Q: The target is the carrier domain of nonribosomal peptide synthetase 9 from Aspergillus fumigatus, and the binder is an antibody Fv, numbered sequentially along each chain.

Target: APSNRVEQDLQRVWEQILGILLDSVGVEDSFFHLGGDSIIAMQVVAEARSRGLDHSVQDINQLKTIKAIANKIGDVQ

Starting design: VH: QVQLQESGPGLVKPSETLSLTCTVSGYLINSIPVFGWIRQPPGKGLEWIGSIRVGGSTNYNPSLKTRVTISVDTSKNQFSLKLSSVTAADTAVYYCARQSRVVRRGSSPTNYVLGIWGQGTMVTVSS VL: QSALTQPPSASGSPGQSVTISCTGTSSDIGGNDFVSWYQQHPGKAPKLMIYEVSKRLSGVPDRFSGSKSGNTASLTVSGLQAEDEADYYCSSYLSDGIIVFGGGTKLTVL

Predicted structure:
Amino acid sequence: APSNRVEQDLQRVWEQILGILLDSVGVEDSFFHLGGDSIIAMQVVAEARSRGLDHSVQDINQLKTIKAIANKIGDVQ
Amino acid sequence: QVQLQESGPGLVKPSETLSLTCTVSGYLINSIPVFGWIRQPPGKGLEWIGSIRVGGSTNYNPSLKTRVTISVDTSKNQFSLKLSSVTAADTAVYYCARQSRVVRRGSSPTNYVLGIWGQGTMVTVSS
Amino acid sequence: QSALTQPPSASGSPGQSVTISCTGTSSDIGGNDFVSWYQQHPGKAPKLMIYEVSKRLSGVPDRFSGSKSGNTASLTVSGLQAEDEADYYCSSYLSDGIIVFGGGTKLTVL
Repeated sequence: APSNRVEQDLQRVWEQILGILLDSVGVEDSFFHLGGDSIIAMQVVAEARSRGLDHSVQDINQLKTIKAIANKIGDVQ
Repeated sequence: QVQLQESGPGLVKPSETLSLTCTVSGYLINSIPVFGWIRQPPGKGLEWIGSIRVGGSTNYNPSLKTRVTISVDTSKNQFSLKLSSVTAADTAVYYCARQSRVVRRGSSPTNYVLGIWGQGTMVTVSS
Repeated sequence: QSALTQPPSASGSPGQSVTISCTGTSSDIGGNDFVSWYQQHPGKAPKLMIYEVSKRLSGVPDRFSGSKSGNTASLTVSGLQAEDEADYYCSSYLSDGIIVFGGGTKLTVL
């Protein structure tokens, strides 16, 4: 379960883009194991940016999970 | 937020084809999600019609499958239902929905639920 | 073959508990845990309440609970409130990708 607002917002973005039931994505789930790929990652990055969450496709490739990505985003704020 | 909106003629003549479109907003259709159609005759229960994944397979209710076609137009961000040879029994409110995948741990079979619904549109079959 | 069997109606007074049953076969209710419950108020689209037998969707009050025994799933609504008056549908997602619904239960709060 998400432990902060950034994790929660990323969870909603991933669920929206990947067509996954609300609150079903775990914060330690790998984007790629959930069915994501580089093209889908571009949609995720764009949607997250519209919500004020700035990161990159490369961040998703390297960090893979909501928890890890949220830690990087949280360091900026 | 993903939103779904049904559109199409509210009146269809018997023996003709019922044709509906579901417009998806707040989300660009990609190859991952599953979209479905459900109907409900006035005062009666829900009946699942079928589903589609972009570039993938369709699944249809066996009782309707000889008359049903579901398709996707990604350029318009829409998916559609055609139901041929309609009769009065096809009069219903028609809903579109996203069949949301439930994340499961391990190698369990995949589960889908109707997590996001449109408002519904009434279609009457009458001469 | 199709519909899961639900009682056509159920009722209770405010504060009481009501259980709605959903009976199928070993190929739908008994064969897996892909049972869901939907609530539908008049004139509105159904909304998902319970999935995978007993899991509540976020925002659903904990007075809604689900269970399953053999080929029968159950939705229990405790602490009944006026807004619980609605139609309730069970469903099962089958291994061949088909969704089946119960016939629906009209819940009346007396």

How does the starting design sit?

A: Heavy CDR-H1 lies against target Gln16, Ile17, Leu18, Ile40 and Gln43. Heavy CDR-H3 follows the target loop from Gly19 to Ser24, and both chains surround target Leu21. Every structure and effect described here is a computed prediction, not a measurement. Each design is compared with its parent, the best so far.

Q: Heavy Tyr27 touches target Gln16 and Ile17, and heavy Ser100 touches target Leu21. What is the verdict on Tyr27 to Arg with Ser100 to Met: help, hindrance or neither?

A: A predicted hindrance. No reliable pose emerges, so the new contacts are unknown and neither mutation can be singled out.

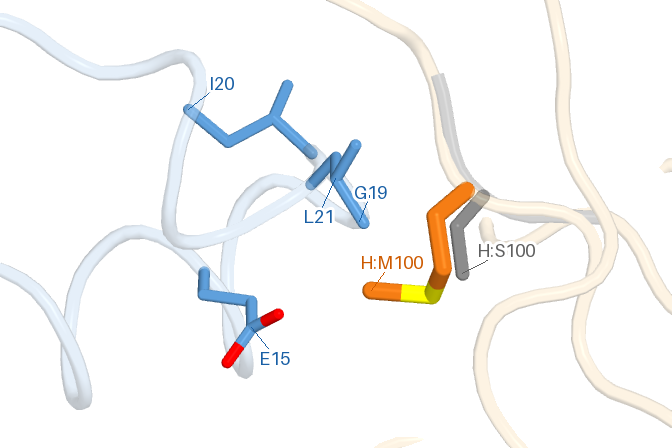
Heavy Ser100 to Met near target Glu15, Gly19, Ile20 and Leu21, with the old side chain gray, the new one orange and the target blue. The close-ups each come from a single predicted structure, whose polar contacts are dashed; a bond that most other predictions lack is treated as absent in the text.

Q: Heavy Ser100 and light Leu57 both contact target Leu21. With Ser100 to Ile and Leu57 to Val, would binding suffer?

A: Yes, predicted binding suffers, and the pose is again uncertain. Branched Ile might crowd the target loop, or shorter Val might fall short of the leucine.

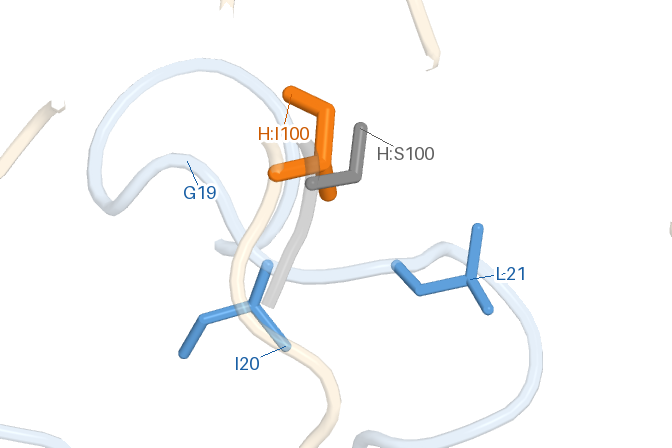
Heavy Ser100 to Ile beside target Gly19, Ile20 and Leu21.

Q: Heavy Leu28 hydrogen-bonds to target Gln43 through its backbone, and heavy Val102 rests on target Leu21. Does Leu28 to Asn with Val102 to Thr reduce affinity?

A: No, predicted affinity seems steady, though the parent stays. Asn28 makes no lasting contact and Thr102 only grazes the leucine, so neither original side chain appears essential.

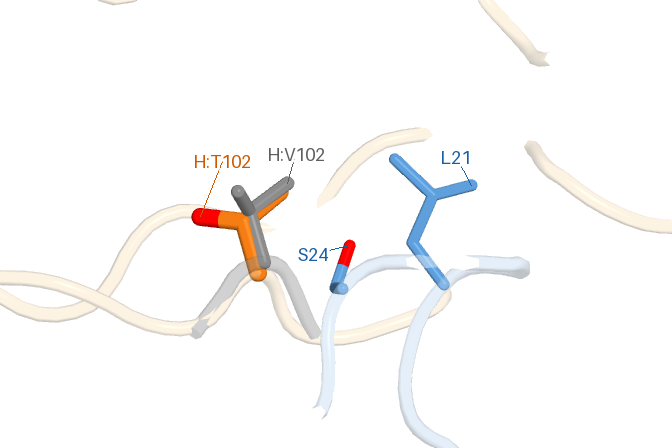
Heavy Val102 to Thr near target Leu21 and Ser24.

Q: Heavy Tyr27 packs against target Gln16 and Ile17 and hydrogen-bonds to the latter's backbone. With Tyr27 to Lys alone, does the binder become less sticky?

A: Yes, far less sticky in the prediction, with no dependable pose. A flexible, charged chain probably cannot replace the ring's broad packing surface.

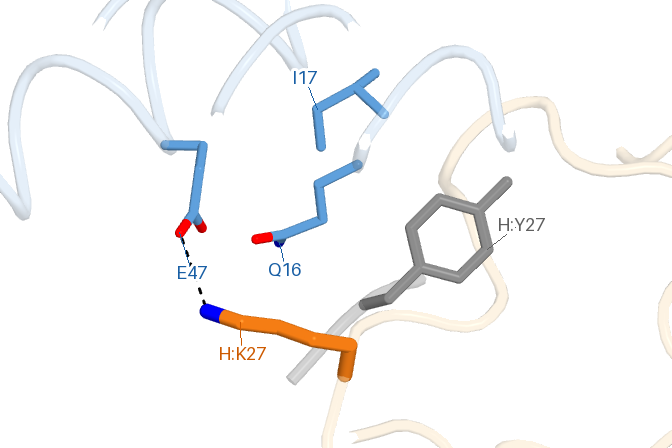
Heavy Tyr27 to Lys near target Gln16, Ile17 and Glu47.

Q: Heavy Ile32 touches target Leu18 and Ile40. Heavy Arg101 pairs backbones with target Gly19 and Leu21, touches Ile20 and hydrogen-bonds to Leu34's backbone. Is Ile32 to Val with Arg101 to Lys a help, a hindrance or neither?

A: A predicted help, and this becomes the parent. Lys101 keeps arginine's contacts and charge, while Val32 touches target Leu18, Ile20 and Gly35. The smaller side chains may settle more easily, but their contributions cannot be separated.

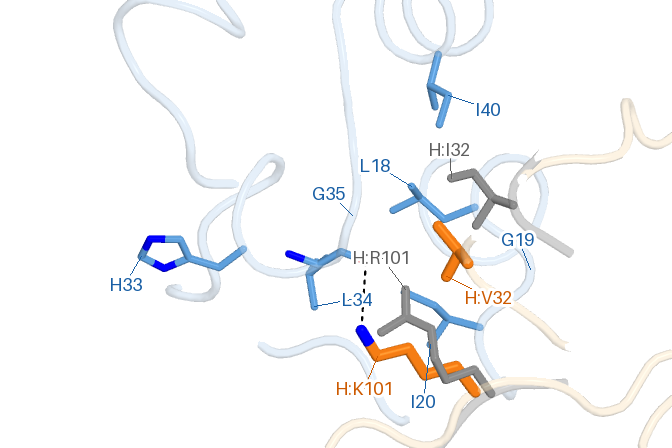
Heavy Ile32 to Val and Arg101 to Lys among target Leu18, Gly19, Ile20, Leu34, Gly35 and Ile40.

Q: Heavy Tyr27 now lies on target Ile17, Leu18 and Gly19, and light Ser58 on target Leu22. Would binding suffer with Tyr27 to Glu and Ser58 to Gly?

A: Yes, predicted binding suffers badly, and no trustworthy pose remains. Losing the ring is a plausible cause, as with lysine, though Gly58 may contribute.

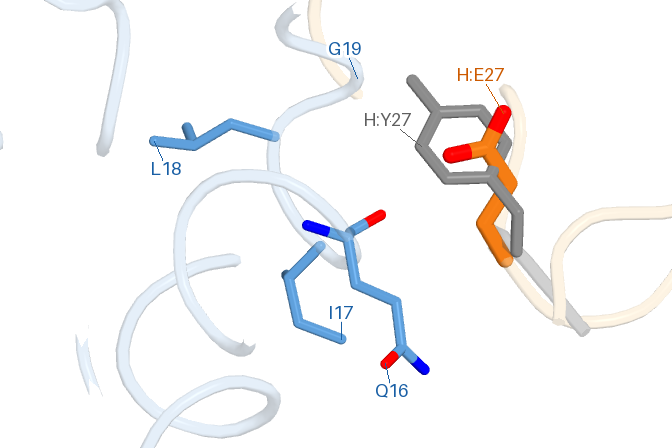
Heavy Tyr27 to Glu, laid onto the parent's pose, by target Gln16, Ile17, Leu18 and Gly19.

Q: Heavy Gly26, next to that tyrosine, just brushes target Gln16. Does Gly26 to Leu with Tyr27 to His reduce affinity?

A: Yes, predicted affinity decreases. Leu26 adds no real contact, and His27 packs on target Gln16 and Ile17. Heavy Arg98 gains a salt bridge to target Glu15, but heavy Val32 loses target Ile20 and Gly35. The smaller ring may be only a partial substitute, or the loop may need glycine's flexibility.

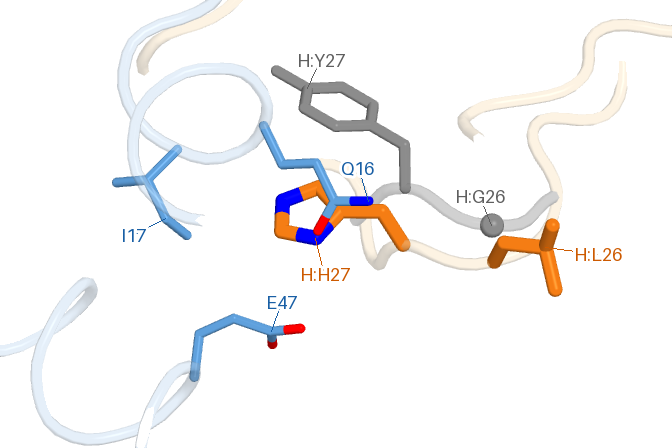
Heavy Gly26 to Leu and Tyr27 to His, with the parent laid onto the new pose, near target Gln16, Ile17 and Glu47.

Q: Light Tyr51, a framework residue, packs against target Leu21. Does Tyr51 to Thr make the binder less sticky?

A: Yes, the predicted loss is large. Threonine hardly reaches the leucine, which suggests that the ring forms an important wall around this hydrophobic side chain.

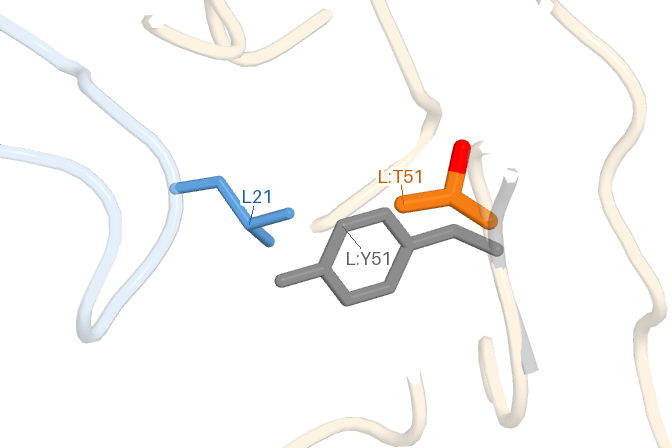
Light Tyr51 to Thr beside target Leu21.

Q: Heavy Val32 contacts target Leu18, Ile20 and Gly35, while heavy Val103 contacts target Ile20, Ser24, Val25 and Leu34. What is the verdict on Val32 to Arg with Val103 to Lys?

A: A major predicted hindrance, leaving the pose unresolved. Both mutations put long, charged chains against largely nonpolar surface, where they probably fit poorly.

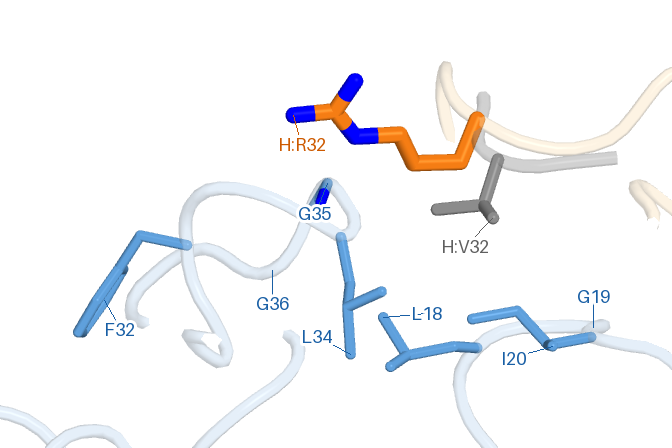
Heavy Val32 to Arg, laid onto the parent's pose, near target Leu18, Ile20, Leu34 and Gly35.

Q: Heavy Asn30 hydrogen-bonds to the backbone of target Ile17 and touches Ile40. Would binding suffer with Asn30 to Gly?

A: Yes, predicted binding drops sharply. Glycine holds no steady contact, and neighboring contacts shift. The asparagine's amide probably anchors CDR-H1 to the target backbone.

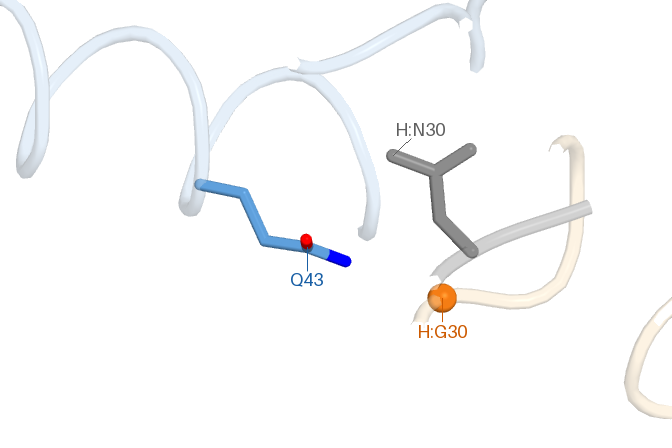
Heavy Asn30 to Gly, with the parent laid onto the new pose, near target Gln43.

Q: Heavy Lys101 pairs backbones with target Gly19 and Leu21, touches Ile20 and hydrogen-bonds to Leu34's backbone. Does Lys101 to Glu reduce affinity?

A: Yes, predicted affinity falls steeply. The backbone pairing and packing survive, but the bond to target Leu34 goes. Arginine and lysine can donate hydrogen bonds to backbone carbonyls, whereas glutamate would likely be repelled by them.

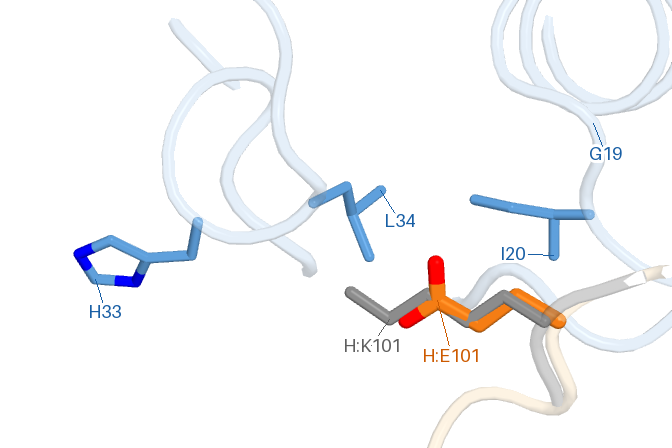
Heavy Lys101 to Glu near target Gly19, Ile20, His33 and Leu34.

Q: Heavy Val103 sits on target Ile20, Ser24, Val25 and Leu34. With Val103 to Lys alone, is the binder less sticky?

A: Yes, less sticky by prediction. Lysine gains a salt bridge to target Asp29 but gives up Ile20 and Val25, apparently a poor trade. The loss is milder than when heavy Arg32 accompanies it, suggesting that the arginine does harm of its own.

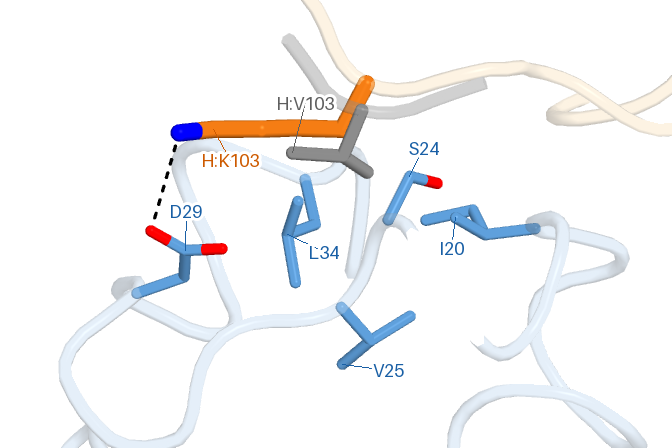
Heavy Val103 to Lys among target Ile20, Ser24, Val25, Asp29 and Leu34.

Q: Heavy Leu28 now packs on target Gln43. Is Leu28 to Gln, with heavy Val103 to Leu at the patch just described, a help, a hindrance or neither?

A: A predicted hindrance. Gln28 makes a backbone hydrogen bond to target Gln43, and Leu103 touches the same residues as valine. Heavy Lys101 loses its bond to target Leu34, but the contacts do not clearly explain the decline.

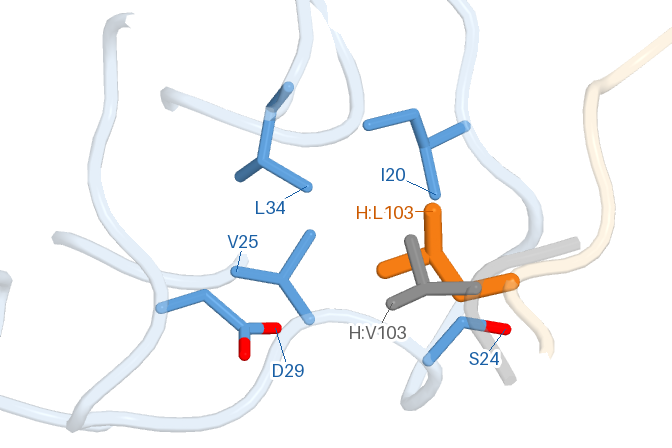
Heavy Val103 to Leu among target Ile20, Ser24, Val25, Asp29 and Leu34.

Q: Heavy Ser100 touches target Leu21, while light Asp28 has no stable target contact. Would binding suffer with Ser100 to Asp and Asp28 to Asn?

A: No, predicted binding actually improves, making this the parent. Asp100 contacts target Gly19, Ile20 and Leu21, while light Asn28 stays out of contact. Heavy Lys101 loses its bond to target Leu34, so that bond appears dispensable. A short polar residue may suit position 100 better than Met or Ile, though none of these mutations appears alone.

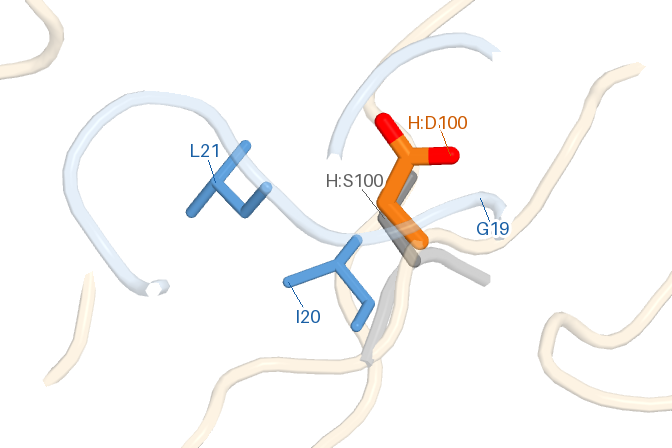
Heavy Ser100 to Asp beside target Gly19, Ile20 and Leu21.

Q: Heavy Pro33 rests on target Gly19. Does Pro33 to Asn reduce affinity?

A: No, predicted affinity increases, and the mutation is kept. Asn33 hydrogen-bonds to the backbone of target Ile17, which proline cannot do. Heavy Asn30 also regains a bond to target Gln43, and heavy Val32 shifts toward target Ile40. The added donor probably secures CDR-H1.

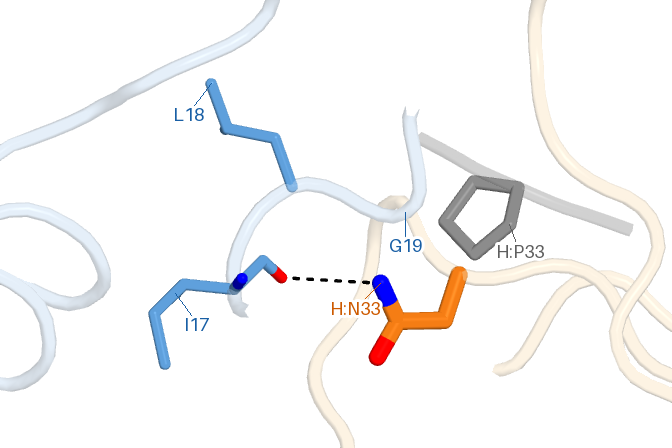
Heavy Pro33 to Asn near target Ile17, Leu18 and Gly19.

Q: Which design is best overall?

A: This one, carrying heavy Ile32 to Val, Pro33 to Asn, Ser100 to Asp and Arg101 to Lys, plus light Asp28 to Asn. Its modelled interface is confident, and it is predicted to bind far better than the start.

Final design: VH: QVQLQESGPGLVKPSETLSLTCTVSGYLINSVNVFGWIRQPPGKGLEWIGSIRVGGSTNYNPSLKTRVTISVDTSKNQFSLKLSSVTAADTAVYYCARQDKVVRRGSSPTNYVLGIWGQGTMVTVSS VL: QSALTQPPSASGSPGQSVTISCTGTSSNIGGNDFVSWYQQHPGKAPKLMIYEVSKRLSGVPDRFSGSKSGNTASLTVSGLQAEDEADYYCSSYLSDGIIVFGGGTKLTVL

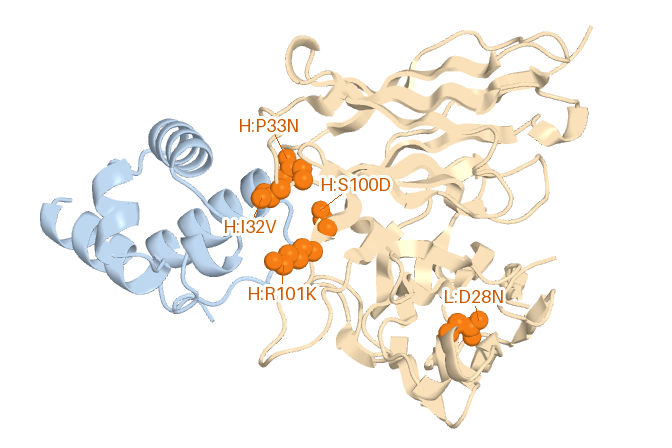
The final complex, with the target pale blue, the binder pale orange and side chains that differ from the start as orange spheres.

Q: What does this target want from a binder?

A: The predictions favor hydrogen bonds to its exposed backbone: amides at heavy 30 and 33 for target Ile17, and a positively charged residue at heavy 101, whose backbone pairs with target Gly19 and Leu21. They favor tyrosine at heavy 27 against target Gln16 and Ile17, and at light 51 against target Leu21. Compact valines suit heavy 32 and 103, against target Leu18, Ile40, Ile20 and Leu34, and a short polar residue seems to suit heavy 100.

They disfavor losing either ring or the amide at heavy 30, placing an acid at heavy 101, and putting long charged chains on the hydrophobic patches, even when a salt bridge results.